Engineer: A tryptophan lies among helices and acidic side chains at this site on the target, a TfoX N-terminal domain-containing protein. The binder is an antibody Fv.

Target: MRMPRPTDSDKELFRDLVGDFAGASVKPMFANLGAFVNGNMFAGLLGDVIGVKLLDEEIREELRNAPGTVGFGPGEQPLREYVGLPTSWPRDELSDWLGVAFAQTSELPPKDPRKKKS

Starting design: VH: EVQLVQSGAEVKKPGESLKISCKGSGYTSTLRPDGWVRQMPGKGLEWMGDIFPFFGKTTYSEKFKVQVTISADKSISTAYLQWSSLKASDTAMYYCARANRDRVTFEPLGFQYWGQGTLVTVSS VL: DIVMTQTPLSLSVTPGQPASISCRSSQSLLNKKGKNSLHWYLQKPGQSPQLLIYKASNRFSGVPDRFSGSGSGTDFTLKISRVEAEDVGVYYCSQDLNKLVTFGQGTKVEIK

Predicted structure:
């Protein structure tokens, strides 16, 4: 088994945190959850790890060097733009980093040509 | 409501140590630096340094880096300014201030919240 | 260190009249993203400083629209379109380019 399944508590936490960001949505992904804005993924839940997508390289590398962060992704290689945060972190820290990820990803063009380019 | 509440006024003698504090409330983000600003009597504002509590990273003004220690305890939302040996020339008002950063670009947005100030008087 | 120079250092203004304060930096304050790392503060008598303008031209929340900032690079201006009694105090510009902060020497604004 490559990843533990997320608990219902972790799923509820992720949904509650993402719910604070207007325009964000949560949907099933990687047998877990993904968070999207304008069709672009900015966060995910895999097991007991919340991945945040950070487009700014400098702050992404600073966060990777912080104690307790891990790689994030469904495979053996971590996704390059994501940093994994344990769900056991304080809620306000999780919310802050999700907010950064949301803000950076919100700047991207909408990503769903068949659905939203109209 | 965001508030920065500083420890009370201090009257000290030269050579004594001192640690003053700045406690934040009403704002939960840990991604904001806490800065310290000195104002000598009748003078302007001088930035002393700041700390980014989430990363534990301090930056000092060259003028102050050997004179004071800046620290934080993020678990209680408190920043500290500390002297090992006070001088009469340390008599001043000391403000803490919280900077904001743009979440997209991480550009500094200035000191948006300020404490009430801590008056430190050092005299023999 | 980036030196911030304010002019004038003191200003007496008739109520209802405009005021203008200049801030000049020893080097460009444009960052890599083309934004000016320049902010304006007011310290009213007996009070802590308060932010007025950030990134040269953006009013901070709750700041009246009679305050405006302009300029780029090395030359910046704070304008008060109609000075009121509550605007008395010392105005400071500051820069925070490259993680180091410096303040101008301040401009004292008084009502005459």
């Amino acid at each position: 088994m490559r990843m533990p399944r997320p608990t219902d508590s972790d799923k509820e936490l992720f949904r509650d945190l993402v719910g604070d960001f207007a325009g964000a949505s949560v949907k099933p992904m990687f047998a877990n959850l993904g968070a999207f804005v304008n069709g672009n993924m900015f966060a995910g839940l895999l097991g007991d790890v919340i991945g945040v997508k950070l487009l700014d390289e400098e702050i992404r590398e600073e966060l990777r060097n912080a104690p307790g962060t891990v790689g994030f992704g469904p495979g053996e290689q971590p996704l390059r733009e994501y940093v994994g945060l344990p769900t056991s972190w304080p809620r306000d820290e999780l919310s802050d980093w999700l907010g950064v990820a949301f803000a950076q990803t919100s700047e991207l063009p909408p990503k769903d040509p068949r659905k939203k380019k109209s | 409501e965001v508030q920065l509440v500083q420890s009370g006024a201090e009257v000290k003698k030269p050579g004594e140590s001192l640690k003053i504090s700045c406690k934040g409330s009403g704002y939960t983000s840990t991604l904001r630096p806490d800065g310290w600003v000195r104002q000598m009597p009748g003078k302007g504002l001088e930035w002393m340094g700041d700390i980014f509590p989430f990363f534990g990273k301090t930056t000092y003004s060259e003028k102050f880096k050997v004179q004071v220690t800046i620290s934080a305890d993020k678990s209680i939302s408190t920043a500290y300014l500390q002297w090992s040996s006070l001088k009469a020339s340390d008599t001043a008002m000391y403000y803490c201030a919280r900077a904001n950063r743009d979440r997209v670009t991480f550009e500094p947005l200035g000191f948006q919240y300020w404490g009430q100030g801590t008056l430190v008087t050092v005299s023999s | 260190d980036i030196v911030m120079t304010q002019t004038p250092l003191s200003l007496s203004v008739t109520p209802g009249q405009p005021a203008s304060i200049s801030c000049r930096s020893s080097q460009s304050l444009l960052n890599k993203k083309g934004k000016n790392s320049l902010h304006w503060y007011l310290q009213k008598p007996g009070q802590s400083p308060q932010l007025l303008i950030y990134k040269a031209s953006n009013r901070f929340s709750g700041v009246p629209d009679r305050f405006s900032g302009s300029g780029s690079g090395t030359d910046f201006t704070l304008k008060i379109s109609r000075v009121e009694a509550e605007d008395v105090g010392v105005y400071y510009c500051s820069q925070d380019l490259n993680k180091l902060v410096t303040f101008g020497q301040g401009t004292k604004v008084e009502i005459k």

How do they meet?

Analyst: All structures and binding outcomes here come from computation, not measurement. Binder residues carry HC or LC for heavy or light chain, the rest are the target's, and numbering is sequential along each chain. HC Leu31, HC Phe54 and HC Phe55 surround Trp97, while CDR-H3 reaches Ile59 and the helix from Gly99 to Glu107. Each variant is compared with the baseline, the best design so far.

Engineer: HC Thr30 grazes Glu93 and Asp96. HC Val104 rests against Ala103 and Glu107, with a backbone hydrogen bond to Gln104. Should I expect HC T30V/V104K to boost binding?

Analyst: No, expect a decline. HC Val30 contacts Asp96 and Trp97, and HC Lys104 trades the Gln104 bond for a salt bridge to Glu107. HC Ser29 loses its bond to Asp96 and HC Leu31 leaves Asp96 and Trp97, which may outweigh the gains.

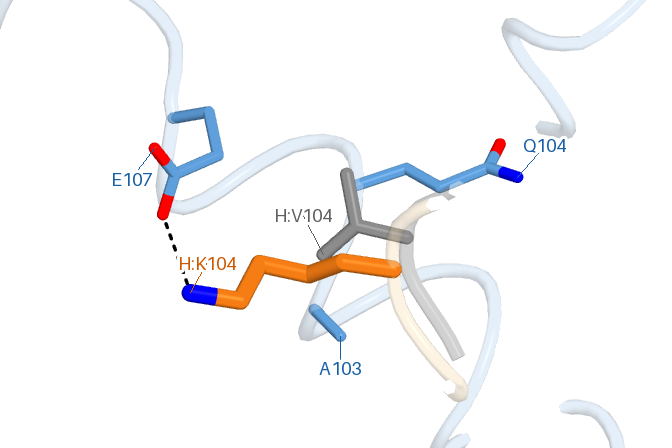
HC V104K, with the old side chain gray, the new one orange, and target residues Ala103, Gln104 and Glu107 blue. These views use one predicted model apiece and draw its polar contacts as dashes; a bond that most other predictions lack is treated as absent in the text.

Engineer: HC Phe55 in CDR-H2 lies against Ile59, Glu62, Leu63 and Trp97, and HC Phe106 in CDR-H3 against Ile59 and Val100. Where does HC F55L/F106L stand relative to the baseline?

Analyst: Far behind in predicted binding, with no reliable placement on the target. Leucine is hydrophobic but may be too small to replace one or both rings.

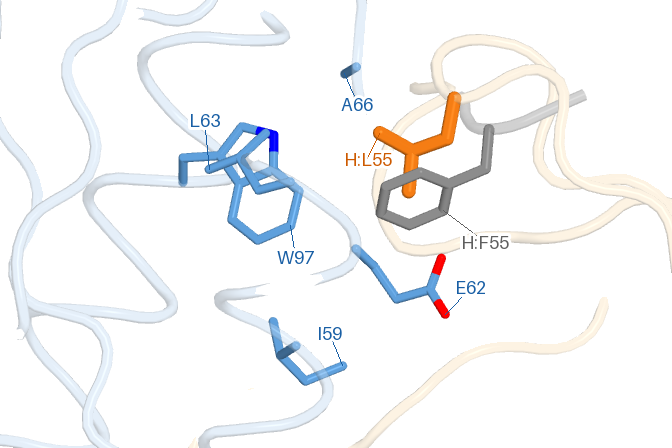
HC F55L beside target residues Ile59, Glu62, Leu63 and Trp97.

Engineer: HC Ser29 hydrogen-bonds to Asp96, and HC Arg103 covers Gly99. Weaker or stronger: the binder with HC S29K/R103I?

Analyst: Weaker, as modelled. HC Lys29 pairs with Asp92 instead, HC Ile103 shifts to Val100 and Ala103, and HC Thr30 gains a bond to Asp96. These reasonable contacts don't explain the decline.

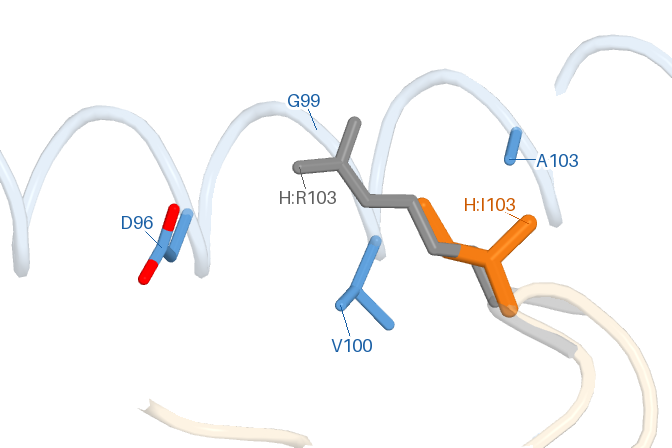
HC R103I with target residues Gly99, Val100 and Ala103.

Engineer: HC Arg103 still sits on Gly99, and LC Lys35 in CDR-L1 has no lasting contact. Does HC R103Y with LC K35N disrupt association?

Analyst: No, association is predicted to improve, and this becomes the baseline. HC Tyr103 covers Gly99 and Val100 and makes a backbone hydrogen bond to Gln104. Glycine leaves room on a helix surface that a flat ring plausibly fills. LC Asn35 stays off the target, though its contribution can't be separated.

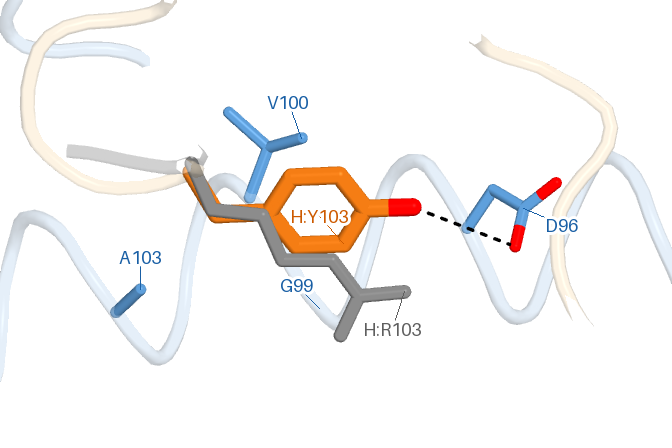
HC R103Y with target residues Asp96, Gly99 and Val100.

Engineer: HC Leu31 in CDR-H1 touches Asp96 and Trp97, while HC Val104 meets Ala103, Gln104 and Glu107. Is binding increased, decreased or unchanged by HC L31W/V104N?

Analyst: Sharply decreased in the prediction, and no dependable complex emerges. Tryptophan may crowd the space beside Trp97, and polar asparagine may suit Ala103 less than valine does.

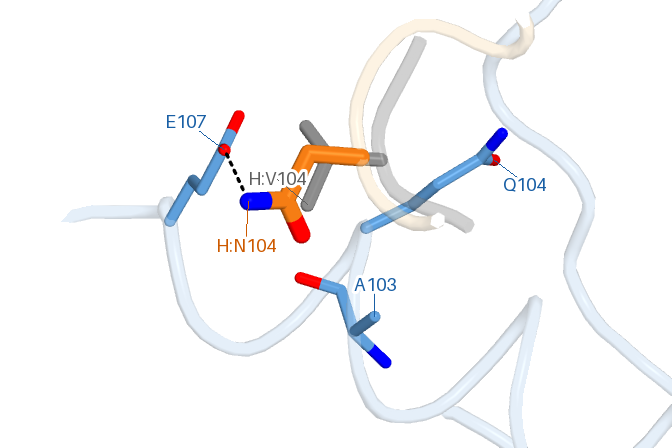
HC V104N near target residues Ala103, Gln104 and Glu107.

Engineer: HC Phe55 now contacts Ile59, Glu62 and Trp97, and HC Tyr103 covers Gly99 and Val100. What is the expected outcome of HC F55K/Y103S?

Analyst: Probably greatly diminished binding, with no trustworthy pose. Two rings disappear together, and lysine brings a charge to a largely hydrophobic patch, a cost that nearby Glu62 may not repay.

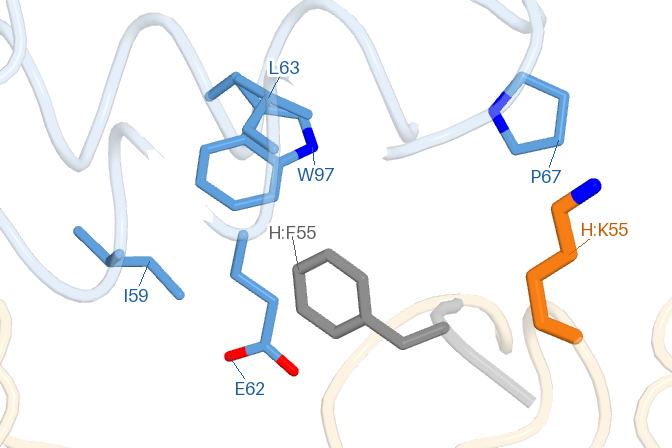
HC F55K laid onto the earlier design's pose, near target residues Ile59, Glu62 and Trp97.

Engineer: With HC Leu31 on Asp96 and Trp97, and HC Tyr103 on Gly99 and Val100, should I expect a boost from HC L31I/Y103S?

Analyst: No, expect a steep decline. HC Ile31 keeps leucine's partners, but HC Ser103 only brushes Val100, Ala103 and Gln104. HC Tyr27 gains a bond to Asp96 and HC Phe55 reaches Leu63, without making up the difference. The missing ring is the likelier cause, although isoleucine's branching could also matter.

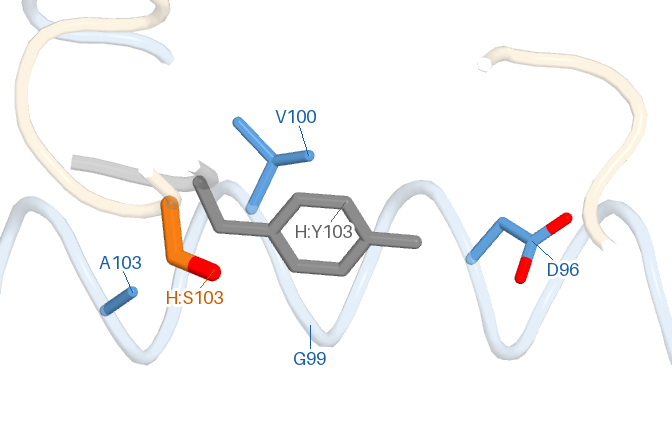
HC Y103S with target residues Gly99, Val100 and Ala103.

Engineer: HC Leu31 meets Asp96 and Trp97, and HC Phe106 now touches just Ile59. Where does HC L31F/F106Y stand against the baseline?

Analyst: Far behind, by prediction. HC Phe31 adds Val100, and HC Tyr106 spreads over Glu58, Ile59 and Glu62, hydrogen-bonding to the last. However, HC Phe55 swaps Ile59 for Ala66, HC Tyr103 leaves Gly99, and HC Thr28 bonds to Asp96 in place of HC Thr30. The larger side chains may unseat their neighbours.

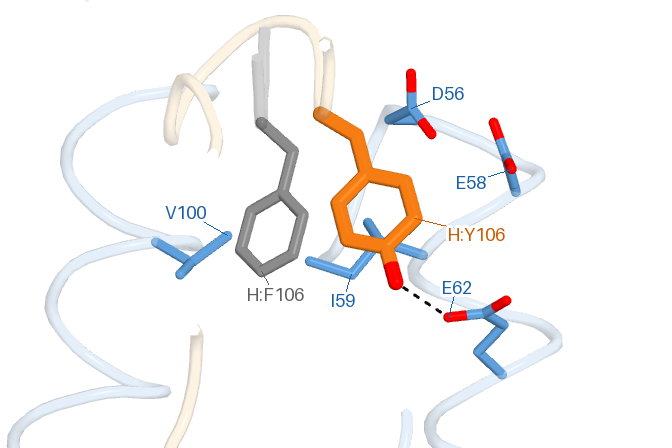
HC F106Y among target residues Glu58, Ile59 and Glu62.

Engineer: HC Lys57 in CDR-H2 only skims Glu62 in this baseline, while HC Leu31 leans on Asp96 and Trp97. Weaker or stronger with HC L31A/K57N?

Analyst: Predicted to be much weaker, with no convincing bound arrangement. Alanine probably leaves a gap beside Trp97, and asparagine removes a positive charge facing an acidic surface.

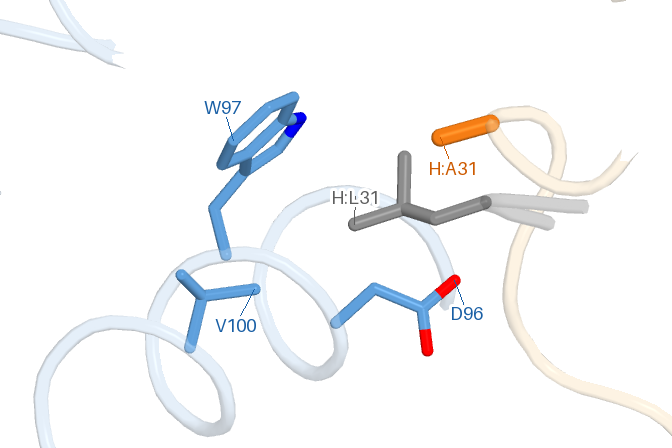
HC L31A beside target residues Asp96, Trp97 and Val100.

Engineer: Neither HC Pro33 in CDR-H1 nor HC Gln112 in CDR-H3 touches the target consistently. Does HC P33A/Q112N disrupt association?

Analyst: No, modelled association is promoted, and both mutations join the baseline. The new residues also stay off the target, but HC Tyr27 gains a hydrogen bond to Asp96 and HC Phe55 reaches Ala66. Proline restricts the backbone, so its removal may let CDR-H1 settle better, though either mutation could be responsible.

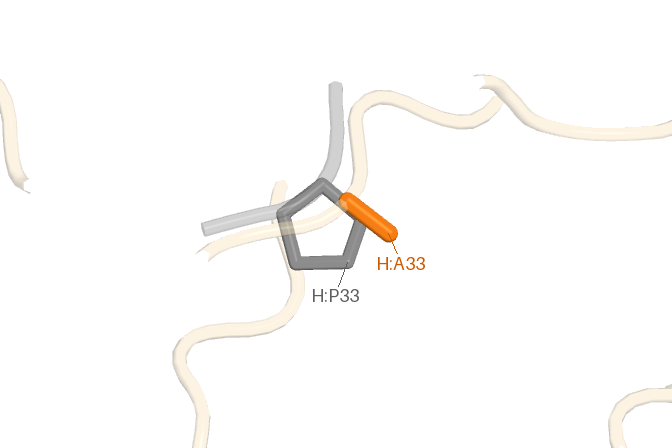
HC P33A, with no target residue close enough to draw.

Engineer: HC Leu31 now contacts Asp96, Trp97 and Val100, and HC Lys57 forms a salt bridge with Glu62. How would you classify the effect of HC L31Q/K57Y on binding?

Analyst: Greatly decreased, as computed, and the binder's position becomes uncertain. Glutamine puts a polar amide beside hydrophobic residues, and tyrosine cannot keep the salt bridge. Either could account for the loss.

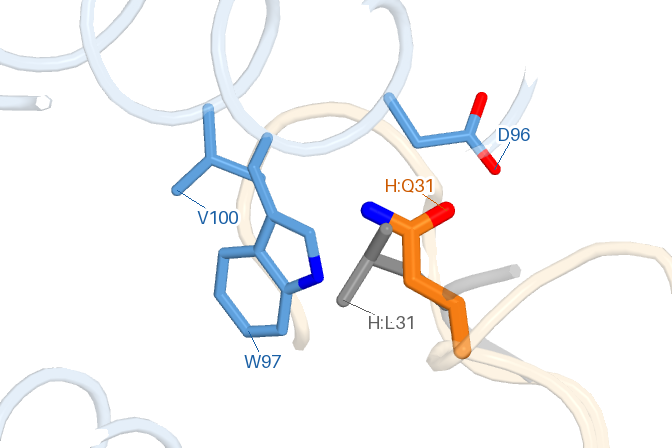
HC L31Q beside target residues Asp96, Trp97 and Val100.

Engineer: HC Ser29 now only grazes Asp96. HC Tyr103 covers Gly99 and Val100 and bonds to both Asp96 and Gln104. What do you expect from HC S29Q/Y103K?

Analyst: Probably diminished binding. HC Gln29 remains marginal, and HC Thr30 picks up Trp97. HC Lys103 keeps Val100 and the backbone bond to Gln104 but loses Gly99 and Asp96. Its flexible carbon chain seems only a partial substitute for tyrosine's ring and hydroxyl.

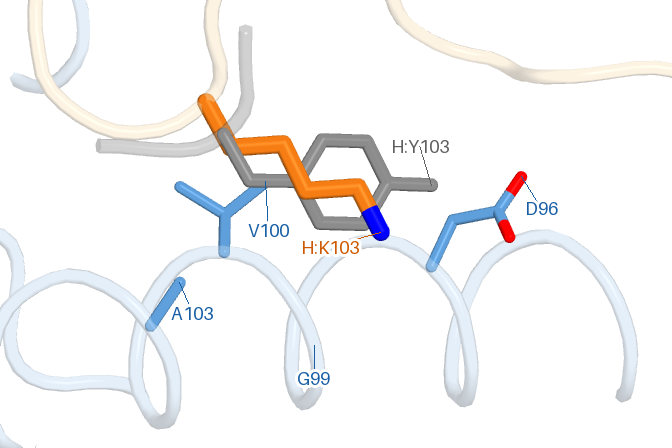
HC Y103K with target residues Asp96, Gly99 and Val100.

Engineer: HC Thr30 sits against Asp96 and hydrogen-bonds to it, while HC Tyr103 engages Asp96, Gly99, Val100 and Gln104. Should I expect HC T30S/Y103D to boost binding?

Analyst: No, expect a large decline. HC Ser30 preserves the Asp96 contacts and adds Trp97, but HC Asp103 retains only the backbone bond to Gln104. HC Val104 loses its own bond there, and HC Phe55 leaves Ala66. Aspartate offers little packing surface and may be repelled by Asp96.

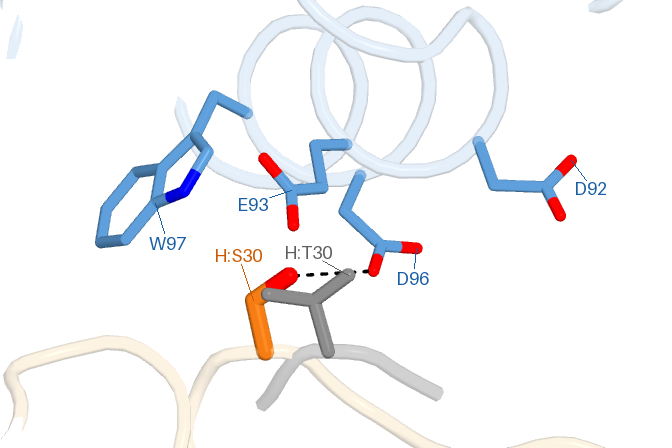
HC T30S near target residues Asp92, Glu93, Asp96 and Trp97.

Engineer: HC Thr28 hardly reaches Asp96, whereas HC Phe55 fits among Ile59, Glu62, Ala66 and Trp97. Where does HC T28S/F55W stand relative to the baseline?

Analyst: Far behind in expected binding, without a credible pose. The serine is a small change at the periphery, so I suspect the tryptophan is too bulky for the space phenylalanine occupies.

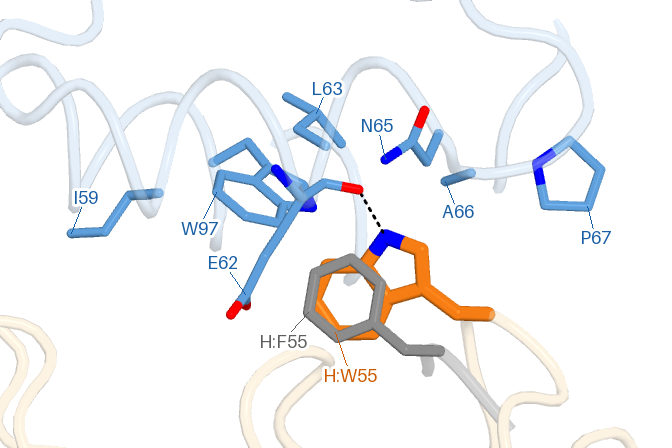
HC F55W among target residues Ile59, Glu62, Ala66 and Trp97.

Engineer: HC Tyr27 in CDR-H1 hydrogen-bonds to Asp96, and HC Asn100 in CDR-H3 has no persistent contact. Weaker or stronger with HC Y27R/N100S?

Analyst: Stronger, by prediction, so this becomes the baseline. HC Arg27 forms a salt bridge with Asp96, while HC Ser100 stays off the target. A positive charge plausibly suits this acidic stretch of helix, though the serine might help indirectly.

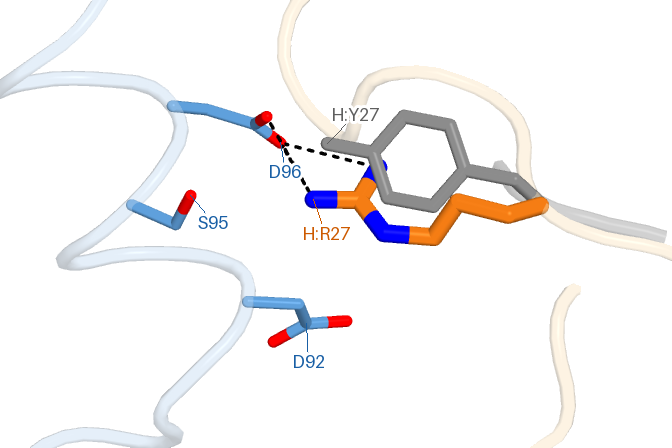
HC Y27R near target residues Asp92, Ser95 and Asp96.

Engineer: HC Arg27 pairs with Asp96, and HC Ala33 has no regular target partner. Does restoring their starting residues, HC R27Y/A33P, disrupt association?

Analyst: Yes, predicted association is severely disrupted. HC Tyr27 makes a hydrogen bond in place of the salt bridge, HC Thr30 comes off Asp92 and Glu93, and HC Tyr103 trades its Asp96 bond for a backbone bond to Gln104. HC Ser29 regains its bond to Asp96. Both charge and loop shape may matter, but this pair doesn't separate them.

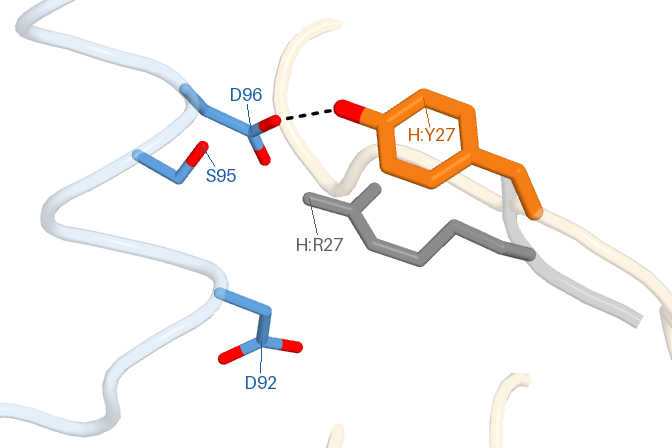
HC R27Y near target residues Asp92, Ser95 and Asp96.

Engineer: Which design is best overall?

Analyst: The one carrying HC Y27R/P33A/N100S/R103Y/Q112N and LC K35N. It is predicted to bind far better than the start, with a confidently modelled interface.

Final design: VH: EVQLVQSGAEVKKPGESLKISCKGSGRTSTLRADGWVRQMPGKGLEWMGDIFPFFGKTTYSEKFKVQVTISADKSISTAYLQWSSLKASDTAMYYCARASRDYVTFEPLGFNYWGQGTLVTVSS VL: DIVMTQTPLSLSVTPGQPASISCRSSQSLLNKKGNNSLHWYLQKPGQSPQLLIYKASNRFSGVPDRFSGSGSGTDFTLKISRVEAEDVGVYYCSQDLNKLVTFGQGTKVEIK

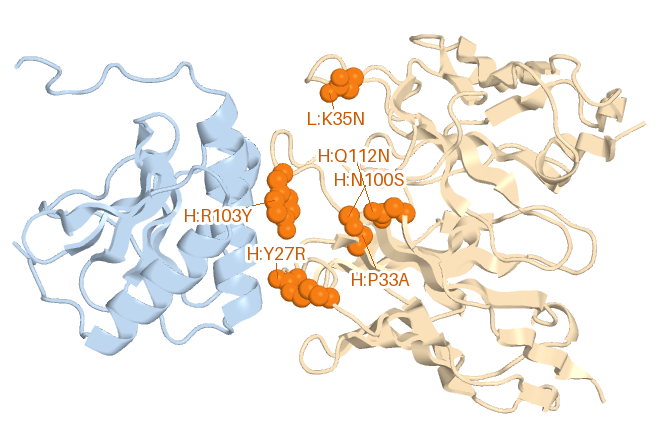
The final complex, with the target pale blue, the binder pale orange, and side chains that differ from the start as orange spheres.

Engineer: What does this target want from a binder?

Analyst: The predictions favor a closely fitted hydrophobic cluster around Trp97: HC Leu31, HC Phe55, HC Phe106 and the never-mutated HC Phe54. Along the helix they favor a ring with a hydroxyl, HC Tyr103, covering Gly99 and Val100 while bonding to Asp96, and compact HC Val104 against Ala103.

At the acidic rim they favor hydrogen-bond donors and positive charges. HC Arg27 and HC Thr30 engage Asp96, while HC Lys57 pairs with Glu62, HC Lys74 with Glu93 and LC Lys33 with Asp56. Adding a salt bridge does not guarantee a gain, as the variants with HC Lys29 and HC Lys104 show.

Because the mutations come in pairs, each positional preference is an inference. With that caution, the predictions argue against resizing the cluster's side chains or making them polar, against replacing HC Tyr103, especially with something small or acidic, and against returning proline to HC position 33.